# Side-chain swaps in a minibinder against a PAP2 family phosphatase

The target was a phosphatase PAP2 family protein from Streptomyces.

Target sequence: MKSVMRSAGRRTQQLDTQLLAGVRAGRERRLVVGSARGLSASAEHAAVWLALGLVGAAADRSRRGQWLAGVARVAAAHAASSAVKHVVKRERPSVAGSSPGAAPVGRWSFPSSHATSSAAAVAAYGPLLPPPLRVGLTAVSAGVVWSRLLLGVHYPTDVAAGAALGTAVAMAGSRTRSPHSLQQTSTTTEFMS

Starting binder sequence: MSDFEEEGALAILAMHIRFQTYLKKRAHALADKIEALEAAGKDGSEEYEAAFDELEDVMSNFD

Co-folded model of the target and the binder:
């Protein structure tokens, strides 16, 4: 008697779990389709960081080249994260999409593209900013990274690997940077041409 | 930074924008295809699931 009743209870809970999974799966599919239709109406997350570099290039003409190199590195870091996503194909945490407005738009979890792009922006643009703005940039990047964990859309290793990847791509070649000589070269070239 | 290096950085940005634009257009086309298959009563078909799998792959580039 008790064994039969415990089996019936487990079967009922399994059915309820399967039905809820089906409801959640249907909701996630509608969110993915709806997100695809909304892409033209919204900026992607990397676009914000690319725009920051372009604003820096316009506002800080003496270091325009360094700002533009940063833009290219952020774009490259984003592309690298997308490439790794499509090679690794890690499924997201089971709690992904549990909170309202928290559903991820894409399937692949590793690495976090948000963490990659924001870390690349800190590494590329941080040295070009005065200290208050550098602190602000770093705080925003940390907040973006933290939000991916709080939303449950990424594993901690997705975020850590993303930040490492973004930092590494942004720092590639930076050891030869020379803001003063680049500024004078650009100015001289304009006058001599 | 030389003018050549600035042009290279701007070319990388342009490639990023072109690729993102292509992906957005592909995402919209896949959404249209999925909805057309649903309207035809073919939700759950092999073609429907393949289109949805591709849409999820494309959308991973925006997250």
């Amino acid at each position: 008697m008790k064994s039969v009743m415990r089996s019936a209870g487990r079967r009922t809970q399994q059915l309820d779990t399967q039905l809820l999974a089906g409801v959640r799966a249907g909701r996630e599919r509608r969110l993915v389709v709806g997100s695809a239709r909304g892409l033209s109406a919204s900026a992607e997350h990397a676009a914000v960081w690319l725009a920051l570099g372009l604003v820096g290039a316009a506002a800080d003409r003496s270091r325009r080249g360094q700002w533009l190199a940063g833009v290219a590195r952020v774009a490259a870091a984003h592309a690298a994260s997308s490439a790794v996503k499509h090679v690794v194909k890690r499924e997201r945490p089971s709690v992904a999409g549990s909170s309202p407005g928290a559903a991820p738009v894409g399937r692949w979890s590793f690495p976090s593209s948000h963490a990659t792009s924001s870390a690349a922006a800190v590494a590329a643009y941080g040295p070009l900013l005065p200290p208050p703005l550098r602190v602000g940039l770093t705080a925003v990047s940390a907040g973006v990274v933290w939000s991916r964990l709080l939303l449950g859309v990424h594993y901690p290793t997705d975020v850590a690997a993303g930040a490492a990847l973004g930092t590494a791509v942004a720092m590639a070649g930076s050891r030869t940077r020379s803001p003063h000589s680049l500024q004078q070269t650009s100015t001289t070239t304009e006058f001599m041409s | 930074m030389s003018d050549f290096e600035e042009e290279g950085a701007l070319a990388i940005l342009a490639m990023h924008i072109r690729f993102q634009t292509y992906l957005k257009k592909r995402a919209h086309a896949l959404a249209d295809k999925i909805e057309a298959l649903e309207a035809a009563g073919k939700d759950g078909s092999e073609e429907y699931e393949a289109a949805f799998d591709e849409l999820e792959d494309v959308m991973s580039n925006f997250d």

All structures and binding effects below were predicted by a model, and experiments might show something different.

## 1. D32->N

The first mutant carried D32->N in the binder's first helix and was expected to be a stronger binder than the starting design. D32 had formed a salt bridge with the target's R37, whereas the neutral N32 held no lasting contact with the target.

The binder also shifted. Its H16 gained a hydrogen bond to the backbone of target H45, and its Q20 left target E44 to lie against H45 and hydrogen-bond with it. Binder K24 lost touch with target L39, and binder H28 lost its bond to the backbone of target A36. The benefit may therefore have come from the new seating, with an exposed salt bridge being cheap to give up. This mutant became the current lead.

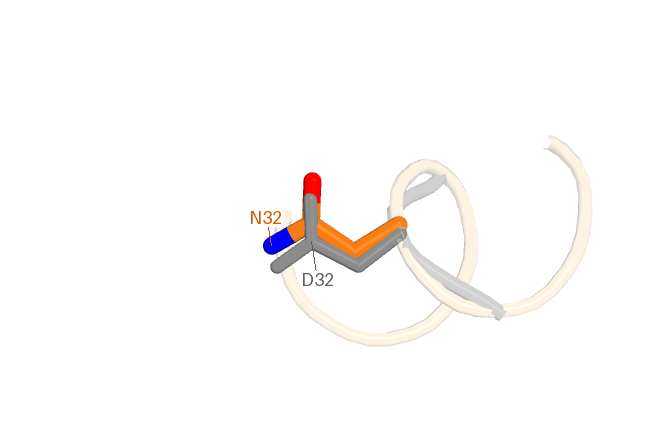
D32->N with the old binder laid onto the new pose, the old side chain in gray and the new in orange; target residues, blue in these close-ups, are too distant to appear here. These views use one predicted model apiece and draw its polar contacts as dashes; the text goes by what most predictions agree on, which may be fewer bonds.

## 2. E6->D, K24->R and E56->A

Together, E6->D, K24->R and E56->A gave what was expected to be a much weaker binder than the current lead. The mutant had no reliable pose, so only the old contacts could be read.

In the first helix, binder E6 had lain along target R64, G65 and L68 and formed a salt bridge with R64, while binder K24 had rested against target H45. E56, in the second helix, had no persistent partner. Aspartate keeps glutamate's charge but is one carbon shorter, so lost reach at position 6 was a plausible cause, though the three swaps could not be separated. None was kept.

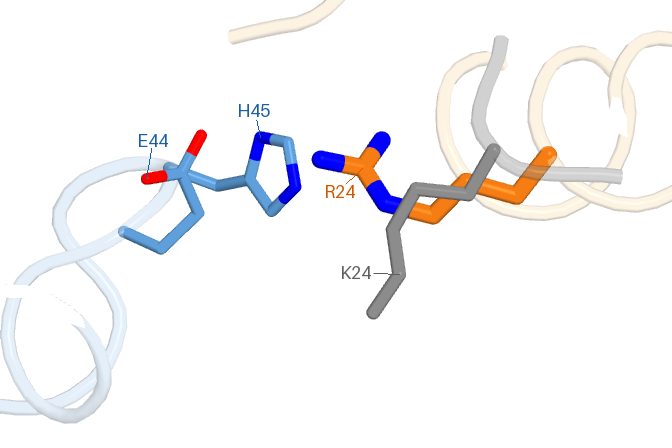
K24->R beside target E44 and H45, with the mutant laid onto the earlier design's pose.

## 3. D3->N

With D3->N, near the start of the first helix, the mutant was expected to bind about as well as the current lead. Neither aspartate nor asparagine made steady contact with the target, so the charge removed here apparently had little to do at the interface. The lead stayed as it was.

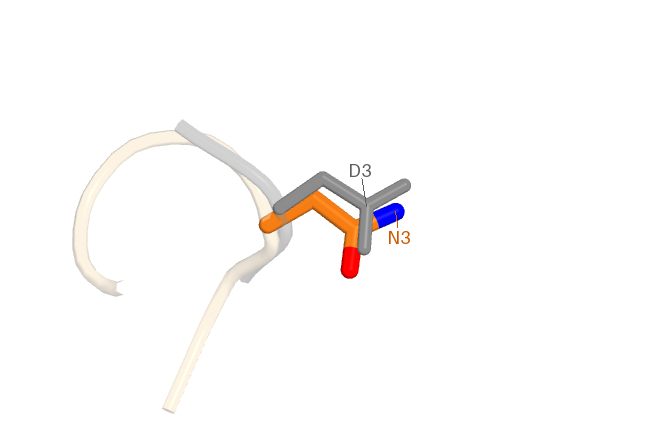
D3->N, with no target residue near enough to be drawn.

## 4. K24->Y

The swap K24->Y left the expected binding essentially unchanged. Binder K24 had leaned on target H45, and the tyrosine found no regular partner. The lysine's contact thus seemed to be worth little in this pose, and an aromatic ring added nothing in its place. The swap was not adopted.

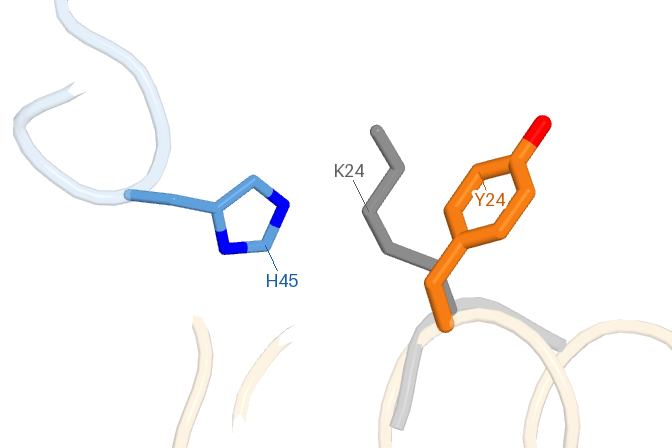
K24->Y near target H45.

## 5. M1->L, E6->A, L10->M and S60->N

A far weaker binder was expected from the combination of M1->L, E6->A, L10->M and S60->N, and the model could not place it with confidence.

Two of the replaced residues had been peripheral: binder M1 only grazed target G65 and R177, and binder L10 only brushed R64 and L68. The other two had more definite roles. Alanine at position 6 could not reproduce the salt bridge to target R64, and asparagine at 60 was bulkier than the serine that had hydrogen-bonded to target H86. Either change could have mattered, but neither was isolated. The current lead was retained.

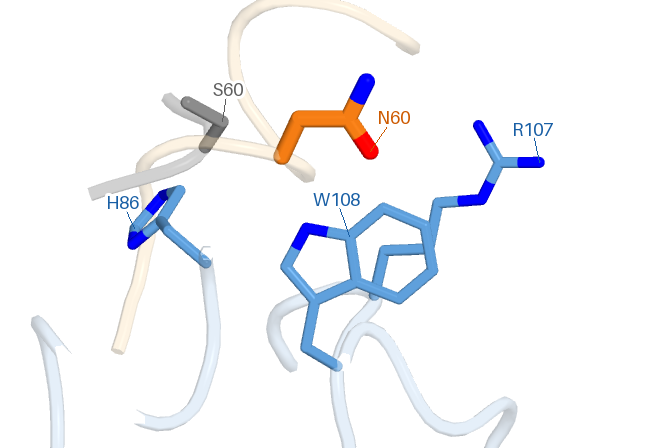
S60->N among target H86, R107 and W108.

## 6. D63->Q

The mutant with D63->Q, at the binder's C-terminus, was expected to be a weaker binder than the current lead. D63 had occupied a polar, positively charged pocket of the target. It formed salt bridges with K85, R92 and R148 and hydrogen bonds with S112, H114, H154 and the backbone of S113 and H114.

Q63 touched target V105 and hydrogen-bonded to R148, and its backbone bonded to S113 and H114, but the salt bridges were gone. The pose shifted too: binder H16 and Q20 lost their bonds to target H45, while binder K24 picked up target L39 and E44. A longer, neutral amide was probably a poor substitute for a compact carboxylate among so many basic groups. D63 was kept.

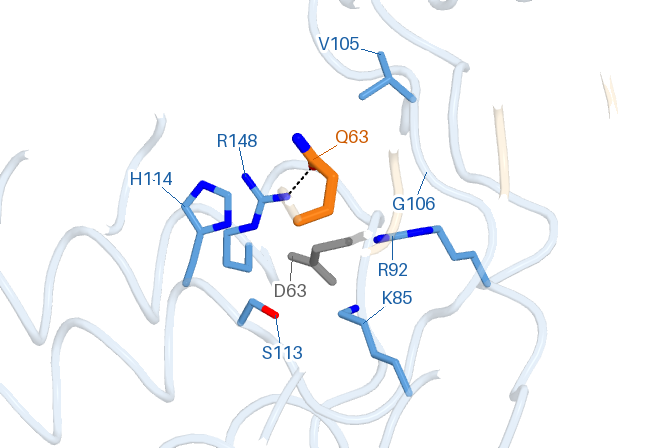
D63->Q with target K85, R92, V105, G106, S113, H114 and R148.

## 7. D63->K

After D63->K, the design was expected to be a much weaker binder, and no dependable pose emerged. The swap put a long, positive side chain where aspartate had paired with target K85, R92 and R148. Repulsion and crowding were the likely reasons, which fitted the order seen at this position: aspartate fared best, neutral glutamine worse and lysine worse still. The current lead did not change.

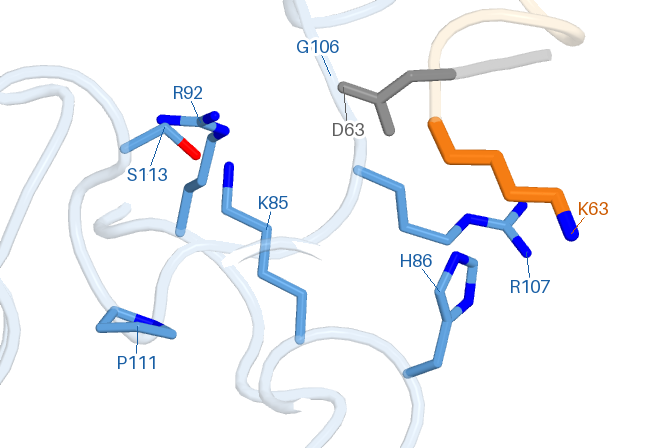
D63->K with target K85, H86, R92, G106, R107, P111 and S113.

## 8. F62->L

F62->L, at the end of the second helix, was expected to make a far weaker binder. F62 had rested against target H45, and with leucine the model found no convincing placement.

The loss of that contact did not readily explain so large an effect. Leucine is hydrophobic but lacks phenylalanine's broad, flat face, and the ring may have helped hold the neighboring D63 in its pocket. The lead kept F62.

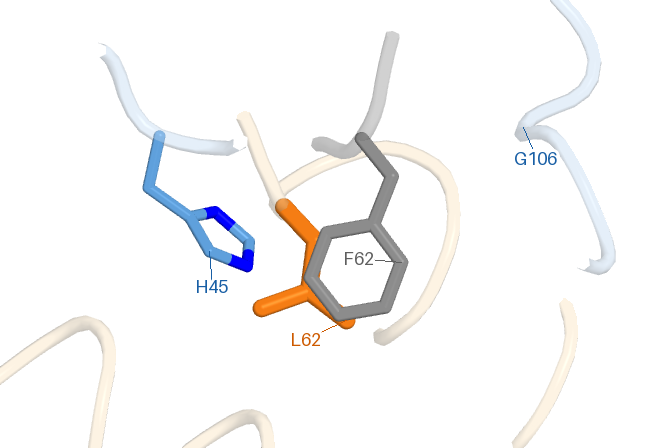
F62->L near target H45 and G106, with the mutant laid onto the earlier design's pose.

## 9. D3->N, Q20->F and E56->A

The mutant combining D3->N, Q20->F and E56->A was expected to be a stronger binder than the current lead. Binder Q20 had hydrogen-bonded to target H45, whereas F20 lay against target H78 and A79. Where binder E56 had lacked a steady partner, A56 made a backbone-to-backbone hydrogen bond with target R107. Position 3 remained out of contact.

The pose moved as well. Binder H16 gave up target H45 and L50 for a hydrogen bond to H78, K24 moved from H45 to L39, and H28 regained its bond to the backbone of A36.

Since D3->N alone had made no real difference, the gain probably came from the other swaps. A phenyl ring suits the flat face of a histidine, and alanine favors a helix, but their shares could not be told apart. All three swaps were carried forward in the new lead.

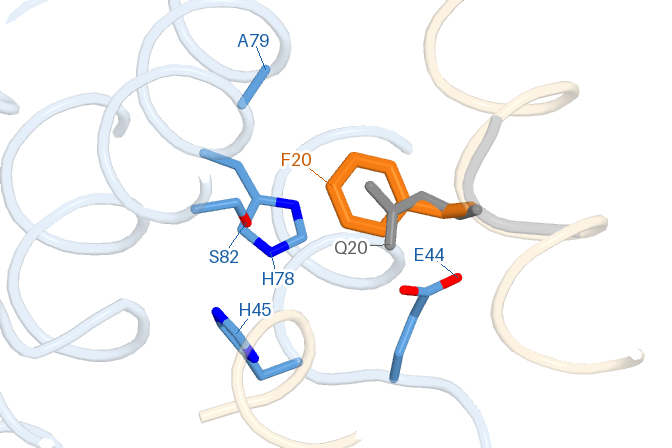
Q20->F with target E44, H45, H78, A79 and S82.

## 10. I12->V, M15->A, K24->R and H28->M

Four swaps in the first helix, I12->V, M15->A, K24->R and H28->M, yielded a design that was expected to bind more strongly than the current lead.

Binder V12 covered target A72 as isoleucine had, and position 15 had no steady contact before or after. R24 kept the lysine's contact with target L39 and added a salt bridge to E44. H28 had touched target S40 and bonded to the backbone of A36, while M28 lay along R37 instead. Farther away, binder N61 now bonded to target S82 through its backbone instead of its side chain.

Arginine's reach toward E44 and methionine's fit against the carbon chain of R37 were both reasonable sources of the gain, though neither was tested alone. K24->R had also been in mutant 2, a reminder that a group's outcome need not apply to each member. This design became the current lead.

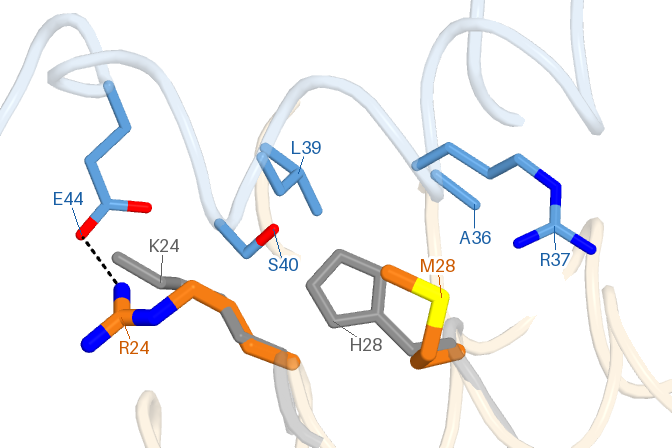
H28->M and K24->R with target A36, R37, L39, S40 and E44.

## 11. M1->T, F20->S and R24->L

The expectation for M1->T, F20->S and R24->L was a much weaker binder, with no trustworthy pose. In the current lead, binder M1 touched target G65 and A69, F20 lay against H78, and R24 contacted L39 and paired with E44.

Threonine and serine offered less nonpolar surface, and leucine could not form a salt bridge. Loosening several points along the same face may have been too much, but no single swap could be blamed. All were discarded.

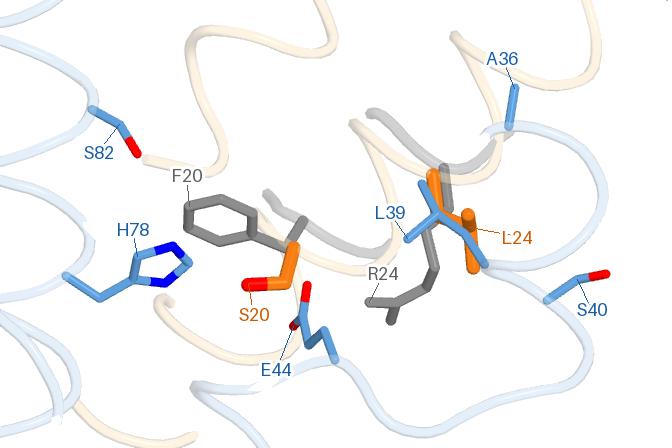
R24->L and F20->S with target A36, L39, S40, E44, H78 and S82, the mutant laid onto the earlier design's pose.

## 12. F20->Y, I34->M and D63->L

With F20->Y, I34->M and D63->L, the mutant was expected to be a far weaker binder, and its position on the target was uncertain. Binder F20 had contacted target H78, I34 had contacted V33, and D63 had filled the basic pocket around K85, R92 and R148.

Leucine resembles aspartate in shape, but its side chain has neither charge nor hydrogen-bonding groups. Given mutants 6 and 7, D63->L was the chief suspect, which left the two milder swaps unjudged. The current lead stood.

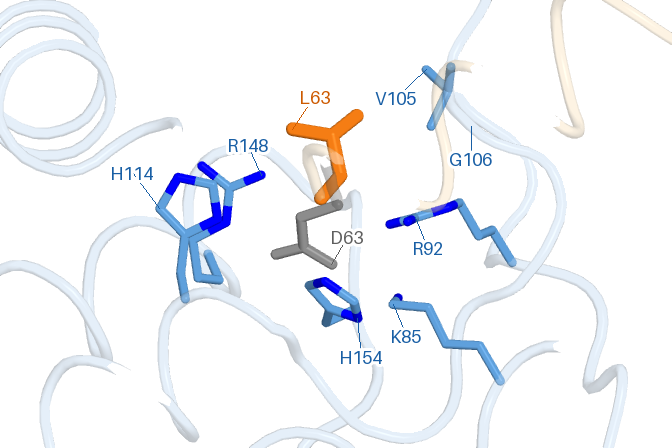
D63->L with target K85, R92, V105, G106, H114, R148 and H154.

## 13. E6->S

On its own, E6->S was expected to give a much weaker binder. Binder E6 had formed a salt bridge with target R64 and lain against G65 and L68, whereas the short serine only skimmed L68. Binder M1 also lost target A69, and at the other end of the interface D63 lost its salt bridge to K85, with small changes in nearby hydrogen bonds.

Glutamate seemed to supply both charge for R64 and length for packing. That reading also fitted mutants 2 and 5, in which aspartate and alanine had shortened this side chain. E6 stayed in the lead.

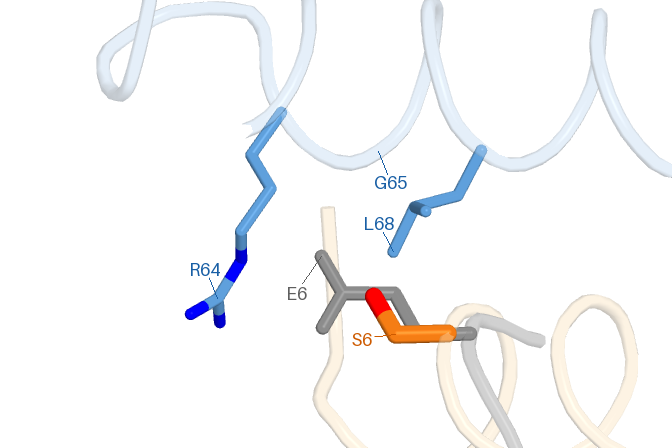
E6->S with target R64, G65 and L68.

## 14. F52->L

F52->L, in the second helix, produced a mutant expected to bind about as strongly as the current lead. Binder F52 had touched target R29 and V32, and leucine kept only R29. Salt bridges from binder E5 to target R177 and from binder E49 to R29 also disappeared.

These contacts apparently contributed little, and the same substitution that had been so costly at position 62 was tolerated here. With no gain, it was not carried forward.

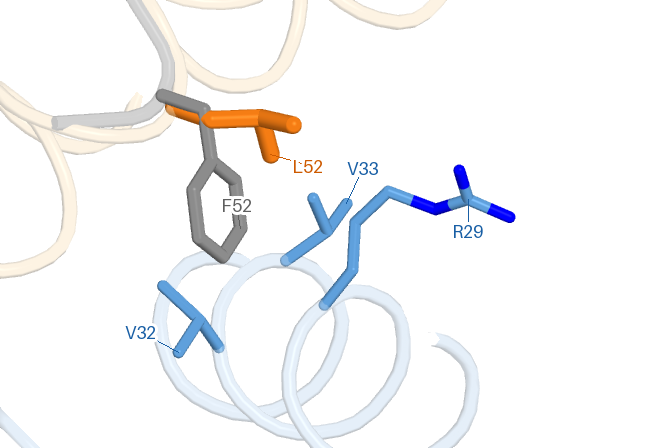
F52->L with target R29, V32 and V33.

## 15. F20->V

A weaker binder than the current lead was expected from F20->V. Binder F20 had lain against target H78, but valine contacted H45 and the pose shifted. Binder H16 lost its hydrogen bond to H78 and returned to target H45 and L50, while R24 lost both L39 and its salt bridge with E44.

The arrangement resembled the earlier one with Q20. This suggested that the large ring helped set how the first helix sat, a job that a small, branched side chain could not do. F20 was retained.

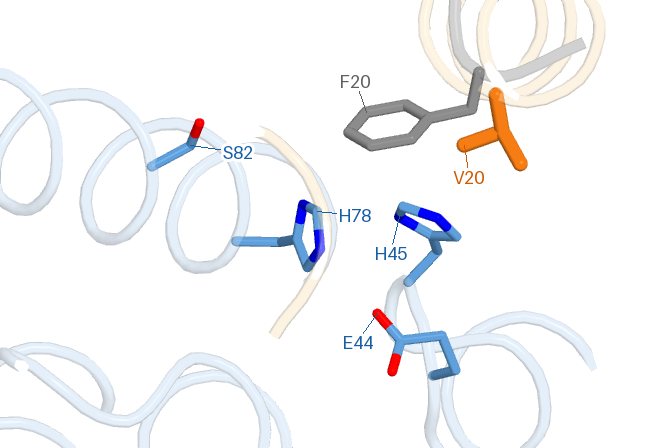
F20->V with target E44, H45, H78 and S82.

## 16. V12->T, A31->G and S60->H

The swaps V12->T, A31->G and S60->H were together expected to make a far weaker binder, for which no pose was credible. Binder V12 had covered target A72, and A31 had lightly touched V33, A36 and R37. S60 had nestled against target W108 and hydrogen-bonded to the backbone of R107 and W108.

Each swap had a possible cost: threonine brought a hydroxyl to a nonpolar contact, glycine tends to destabilize helices, and histidine was large for a close approach to the target's backbone. Their effects were not separated, and the current lead was kept.

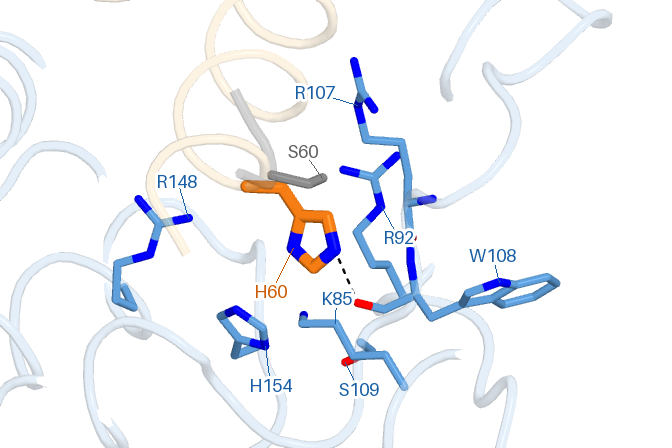
S60->H with target K85, R92, R107, W108, S109, R148 and H154.

## 17. M1->F, F52->L and L55->V

The mutant bearing M1->F, F52->L and L55->V was expected to be a much weaker binder and could not be placed reliably. Binder M1 had touched target G65 and A69, F52 had touched R29 and V32, and L55 had covered V32 and V33.

F52->L alone had been tolerated, which pointed to the other swaps or to the combination. Shrinking both 52 and 55 may have uncovered the patch around target V32, and valine suits a helix less well than leucine. A rigid ring at position 1 may also have fitted poorly. None of the swaps was kept.

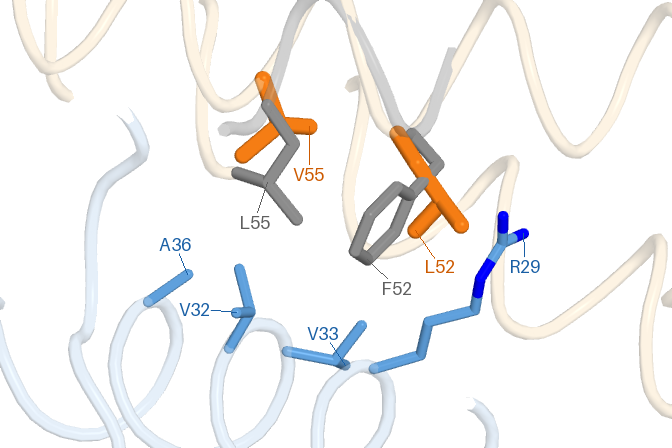
L55->V and F52->L with target R29, V32, V33 and A36, the mutant laid onto the earlier design's pose.

## The best design

Mutant 10 was the best overall. It carried D3->N, I12->V, M15->A, Q20->F, K24->R, H28->M, D32->N and E56->A, had a confidently modelled interface, and was expected to be a far stronger binder than the starting design.

Final binder sequence: MSNFEEEGALAVLAAHIRFFTYLRKRAMALANKIEALEAAGKDGSEEYEAAFDELADVMSNFD

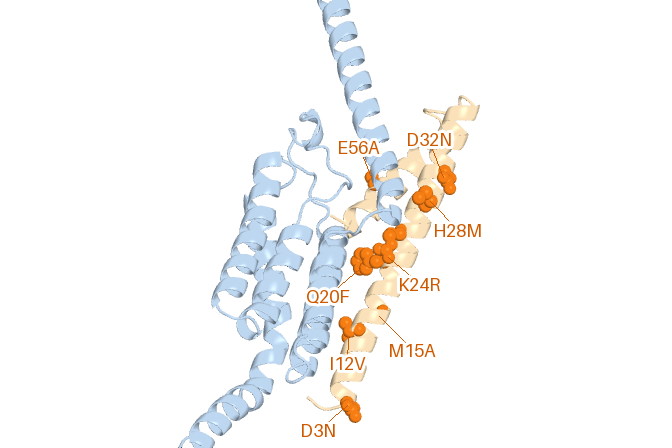
The whole final complex, with the target in pale blue, the binder in pale orange and the side chains that differ from the start as orange spheres.

## What this target wants from a binder

The predictions favored acidic anchors at both ends of the binder: aspartate at 63 for the target's K85, R92 and R148, and glutamate at 6 for R64 and the surface by L68. They also favored phenylalanine at 62, near target L39, E44 and H45, and at 20, against H78. Single swaps supported all four positions.

With less direct evidence, the predictions favored arginine at 24 for target E44, methionine at 28 along R37, and small residues at 56 and 60 beside the loop holding R107 and W108. Neutral asparagine was preferred to aspartate at 32. The modelled interface also included nonpolar contacts from binder L13 to target L50, L54 and V71, from L55 to V32 and V33, and from M59 to A36, L39 and V105, though none was tested alone. Position 3 tolerated asparagine or aspartate, and 52 tolerated leucine.

The changes the predictions most clearly disfavored were a neutral or positive side chain at 63, a short one at 6, and smaller aliphatic replacements for the rings at 20 and 62.